# Substitutions in a minibinder against YjbR

The starting design is a 63-residue, three-helix minibinder, modelled with its first helix lying across the YjbR protein from Acidobacteriaceae.

Target sequence: MKKTFETTPSPDLFRKLALALPEAIESSHMGAPDFRIHDRIFATLAYGEKGLGTLKLTPEQQAGVLADAPELFTPAPGGWGRMGMTLVRLDAPEAVLAGALSTAFHHVLSKQTAKKRVSTTKAPRSRLQ

Starting design: MSPAEVRAEEVLIVQFAATDPEIRTRADFERAFLAAIADNPNEAYLRRQFEELVREWERYRGQ

On helix 1, binder Leu12, Ile13 and Phe16 gather around target Trp80, while binder Val11 and Val14 rest against target Met30. Binder Glu9 hydrogen-bonds to target Tyr47, and binder Gln15 to the target's Thr44 and Ala32 backbone. Helix 2 and the loop after it meet the target's Gly79, Trp80 and Arg82, and helix 3 reaches target His29 and Met30.

All structures and outcomes here come from computational prediction, and none is measured. Each candidate is compared with the parent sequence, the best design up to that point.

## I13Y

What happens when tyrosine replaces Ile13 in the binder's first helix?

Prediction: The candidate ranks far worse. Both side chains lie against target Trp80, but with tyrosine present, binder Glu9 loses its hydrogen bond to target Tyr47. The larger ring may fit awkwardly and shift its neighbours.

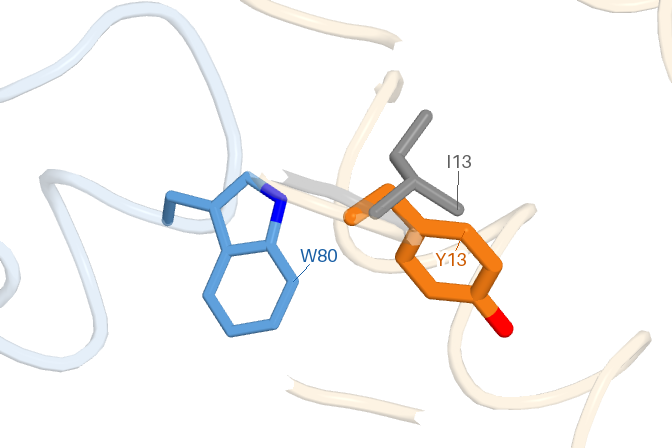
I13Y beside target Trp80, with the old side chain in gray, the new one in orange and the target in blue. Each close-up shows one of several predicted models, with close polar atoms joined by dashes; the discussion ignores those that don't recur across predictions.

## Q63Y

Does tyrosine in place of the binder's C-terminal glutamine matter?

Prediction: Q63Y is predicted to diminish binding. Gln63 only grazes target His29 and Arg36, and tyrosine makes no lasting contact. So small a difference does not explain the result.

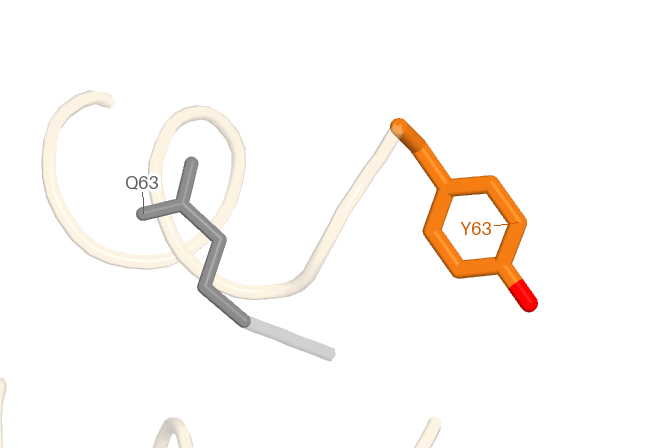
Q63Y, with the old binder laid onto the new pose and no target residue near enough to draw.

## L12M

How does methionine compare with leucine at binder position 12, in helix 1?

Prediction: L12M is predicted to boost binding and is carried forward. Methionine keeps leucine's contacts with target Ala46 and Trp80 and also reaches target Tyr47, Thr54 and Met85. Its longer, flexible side chain probably fills this largely hydrophobic patch more fully. Nearby, binder Glu5 settles against target Tyr47, and binder Glu9 gains a hydrogen bond to target Trp80.

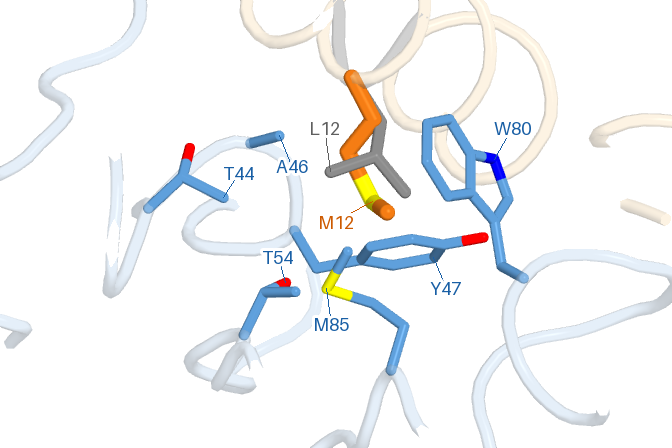
L12M among target Thr44, Ala46, Tyr47, Thr54, Trp80 and Met85.

## A36V

What does valine do in place of Ala36, in the binder's second helix?

Prediction: The ranking is essentially unchanged, so alanine stays. Either residue touches target Trp80 and makes a backbone hydrogen bond with target Gly79. That bond needs no particular side chain, which may explain the tolerance.

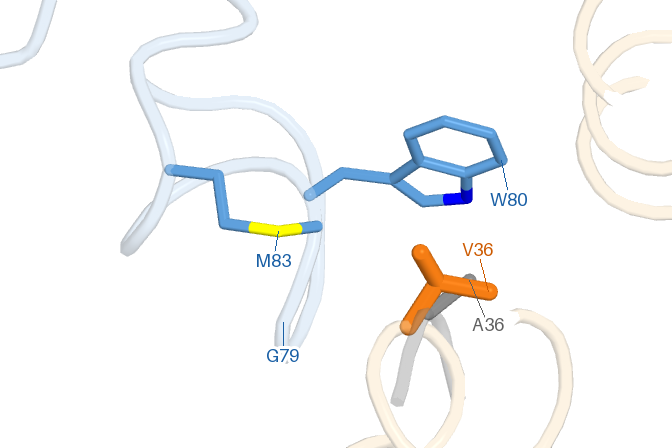
A36V with target Gly79, Trp80 and Met83.

## S2Q

How does the design fare with glutamine replacing Ser2, in the binder's N-terminal loop?

Prediction: It ranks far worse. Serine brushes target Lys50, whereas glutamine finds no stable partner, and binder Glu5 loses its contact with target Tyr47. The start of helix 1 may be disturbed, though these modest changes hardly account for so large a drop.

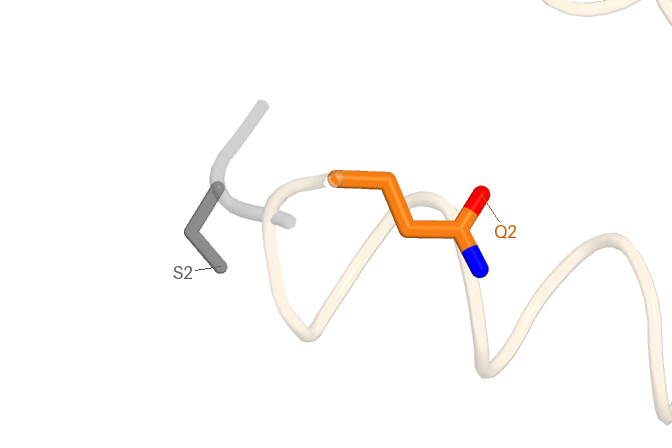
S2Q, with the old binder superimposed on the new pose and no target residue close enough to show.

## E9V + Q63N

What follows when binder Glu9 in helix 1 becomes valine and the terminal Gln63 becomes asparagine?

Prediction: Together they are predicted to diminish binding. Valine touches target Trp80 but cannot make glutamate's hydrogen bonds to target Tyr47 and Trp80. Position 63 has no lasting contact before or after. Binder Arg7 also parts from target Met30, binder Phe16 from target Trp80, and binder Ala36 loses its backbone bond to target Gly79. Position 9 seems the likelier cause, but this pair cannot separate the two.

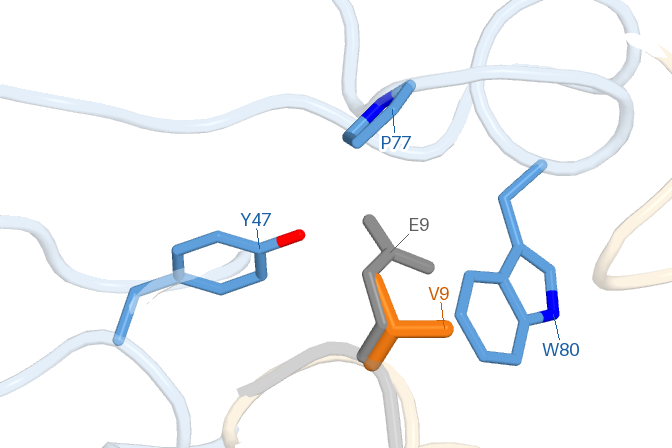
E9V with target Tyr47, Pro77 and Trp80.

## A32F

What is the effect of phenylalanine in place of the binder's Ala32, in helix 2?

Prediction: This candidate ranks better, and A32F joins L12M in the parent sequence. Alanine has no regular contact with the target, while phenylalanine reaches target Trp80, plausibly covering more of its aromatic surface. Binder Glu5 also gains a salt bridge with target Lys50, and binder Gln15 a contact with target Ile41.

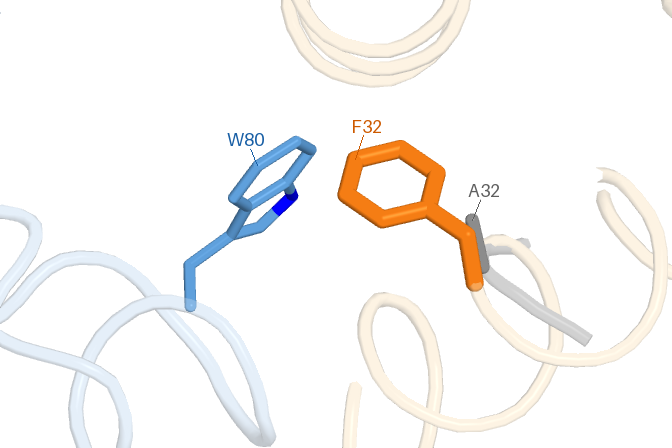
A32F beside target Trp80.

## N40S

Does shortening binder Asn40 to serine, in the loop after helix 2, change anything?

Prediction: The ranking holds about level, and asparagine is kept. Both residues only skim target Pro77 and Gly78, so this position probably contributes little. Elsewhere, binder Glu9 trades its hydrogen bonds for a contact with target Pro77, and binder Gln15 leaves target Ile41, at no evident cost.

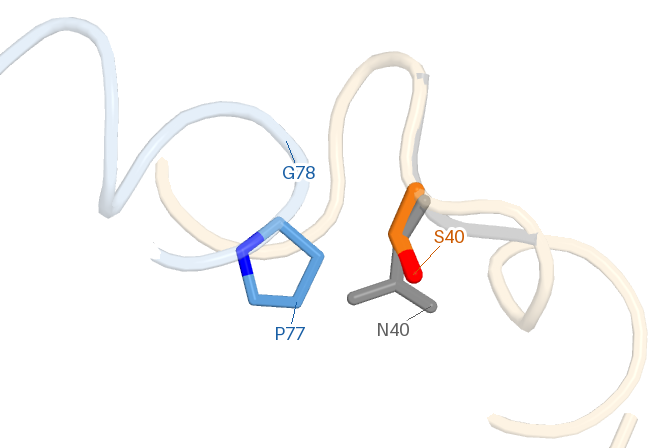
N40S near target Pro77 and Gly78.

## A36W

How does a much larger residue, tryptophan, fare at binder position 36?

Prediction: It ranks about the same and is not adopted. Tryptophan keeps alanine's contacts, adds a backbone hydrogen bond with target Trp80 and reaches target Met83. Meanwhile, binder Ile13, Gln15 and Phe16 lose touch with target Trp80, Ile41 and Lys56, respectively. Gains on helix 2 may be offset by losses on helix 1.

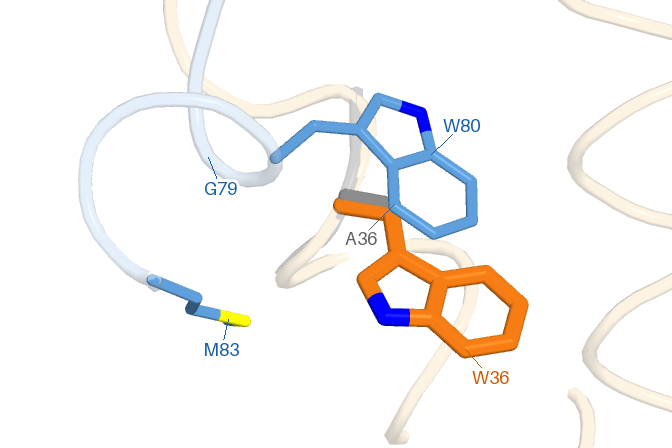
A36W with target Gly79, Trp80 and Met83.

## V11I

What comes of extending binder Val11, in helix 1, to isoleucine?

Prediction: Expected binding hardly moves, and valine remains. Isoleucine preserves the contacts with target Met30 and Ala46 and adds the target's Ala32. The site seems to have room for the extra carbon without needing it.

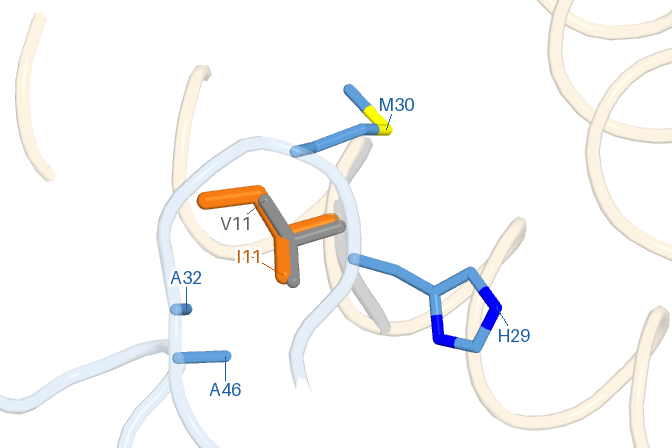
V11I among target His29, Met30, Ala32 and Ala46.

## A8L + E9D

What if two neighbours in binder helix 1 change together, Ala8 to leucine and Glu9 to aspartate?

Prediction: The pair is predicted to diminish binding sharply. Leucine keeps alanine's contact with target Tyr47 and adds target Lys50. The shorter aspartate still hydrogen-bonds to target Trp80, but no longer to target Tyr47. Binder Ala4 and Val11 lose target Lys50 and Ala46, respectively, although binder Phe32 gains target Met83 and binder Gln15 swaps its packing against target Asp34 for a hydrogen bond. Added bulk and shorter reach could each unsettle the helix, and neither is tested alone.

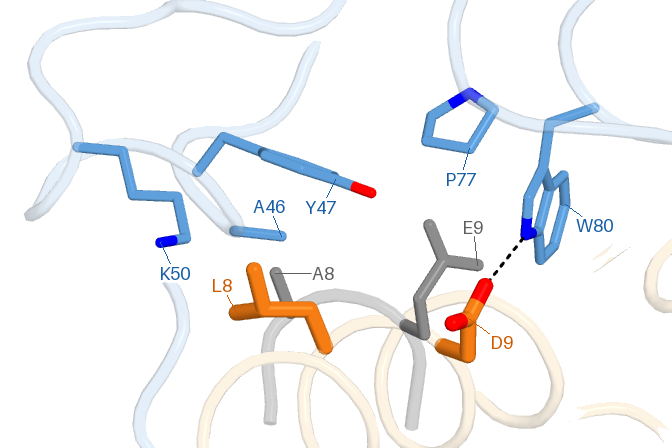
A8L + E9D with target Ala46, Tyr47, Lys50, Pro77 and Trp80.

## Q15R

How does a positively charged arginine compare with Gln15 in binder helix 1?

Prediction: Arginine ranks worse. It keeps the hydrogen bond to the target's Ala32 backbone, adds one to the backbone of target His29 and forms a salt bridge with target Asp34. However, it gives up glutamine's bond to target Thr44 and contact with target Ile41, and sits near the positive target Arg36. Binder Ala4, Ala8 and Val11 lose contacts too. Repulsion and poorer seating of the helix may outweigh the salt bridge.

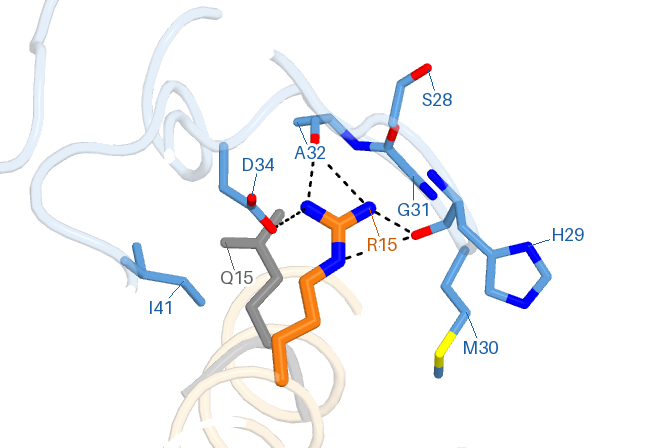
Q15R among target Ser28, His29, Met30, Gly31, Ala32, Asp34 and Ile41.

## E9V

What does valine at binder position 9 do on its own?

Prediction: E9V is predicted to diminish binding. Glutamate's hydrogen bonds to target Tyr47 and Trp80 give way to glancing contacts. The salt bridge from binder Glu5 to target Lys50 is among several other losses, while binder Met1 and Glu56 gain contacts. The position appears to suit a side chain that can accept hydrogen bonds from the two aromatic residues, though N40S loses those bonds without penalty, so they may not be the whole explanation.

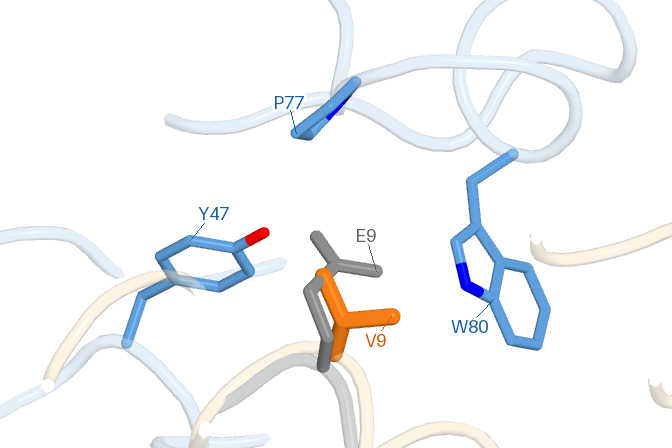
E9V beside target Tyr47, Pro77 and Trp80.

## Y60D

What happens when aspartate replaces Tyr60 in the binder's third helix?

Prediction: The design ranks worse. Tyrosine lies against target His29 and hydrogen-bonds to target Arg36. Aspartate touches and hydrogen-bonds to that histidine but loses the arginine, perhaps because it is too short despite its complementary charge. The salt bridge from binder Glu22 to target Lys115 also disappears, as do contacts made by binder Gln15 and Phe16.

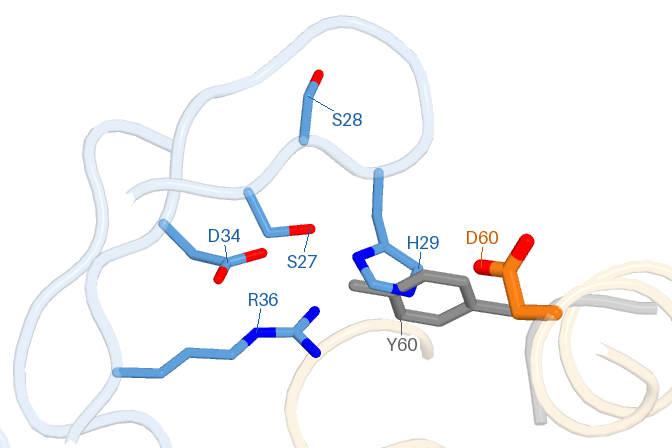
Y60D with target Ser27, Ser28, His29, Asp34 and Arg36.

## S2D + A36V

How does the binder fare with aspartate at position 2 of its N-terminal loop and valine at position 36 of helix 2?

Prediction: The combination is predicted to boost binding, and both substitutions enter the parent sequence. Where serine only brushes target Lys50, aspartate forms a salt bridge, replacing the one from binder Glu5. Valine keeps alanine's contacts with target Gly79 and Trp80, while binder Ile13 and Gln15 lose target Trp80 and Ile41, respectively. Since A36V alone is neutral in an earlier parent sequence, the new charge pair is a plausible cause, but S2D is not tested separately.

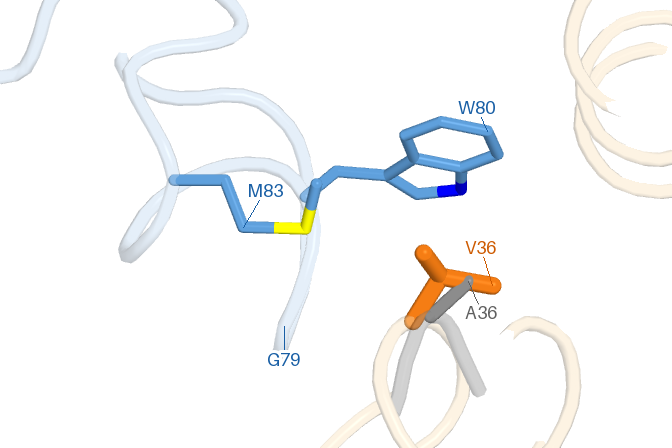
A36V beside target Gly79, Trp80 and Met83.

## Q15H + E22W

What results from histidine at binder position 15 together with tryptophan at position 22, in the loop after helix 1?

Prediction: The candidate ranks on a par with the parent sequence, and neither substitution is kept. Histidine hydrogen-bonds to target Asp34 in place of glutamine's bonds to target Ala32 and Thr44. Tryptophan leans on target Pro124, giving up glutamate's salt bridge with target Lys115 and contact with target Leu128. Binder Ala8 gains target Ala46, and binder Val11 loses target Met30. The substitutions may each be neutral, or they may cancel.

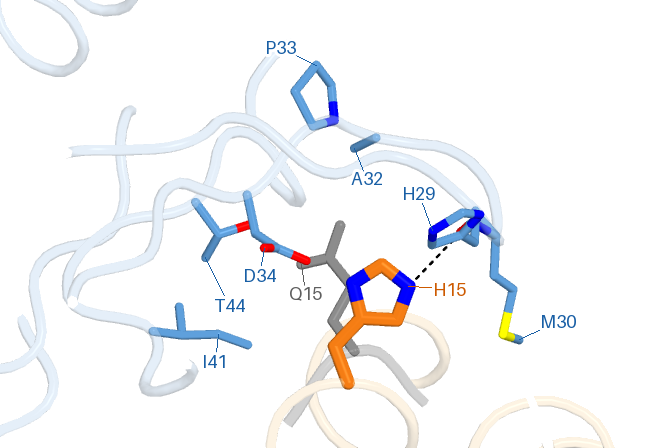
Q15H among target His29, Met30, Ala32, Pro33, Asp34, Ile41 and Thr44.

## The resulting design

The best design overall carries S2D + L12M + A32F + A36V. It ranks far better than the starting design, and its interface is predicted with confidence.

Final sequence: MDPAEVRAEEVMIVQFAATDPEIRTRADFERFFLAVIADNPNEAYLRRQFEELVREWERYRGQ

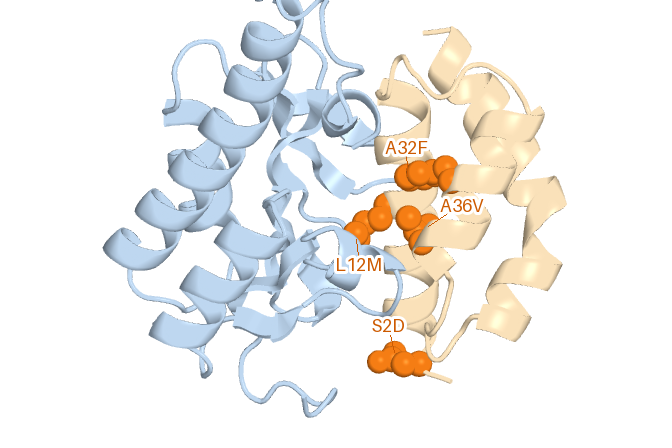
The whole final complex, with the target in pale blue, the binder in pale orange and side chains that differ from the start as orange spheres.

## What this target wants from a binder

The predictions favor a hydrophobic cluster around target Trp80, with a flexible methionine at binder position 12 and an aromatic ring at 32. Binder Phe16 also sits in this cluster, though it is never varied. Binder position 36 holds target Gly79 through its backbone and tolerates alanine, valine or tryptophan, while position 11 accepts valine or isoleucine against target Met30.

Around this core, the predictions favor polar side chains with suitable reach. On the binder, these are glutamate at 9 for target Tyr47 and Trp80, glutamine at 15 for the target's Thr44 and Ala32 backbone, and tyrosine at 60 for target His29. An acidic residue at 2, facing target Lys50, probably helps as well.

The predictions argue against binder tyrosine at 13, valine at 9, arginine at 15, aspartate at 60 and the pair A8L + E9D. Even the binder's ends call for care, since S2Q and Q63Y are both predicted to diminish binding despite having little contact with the target.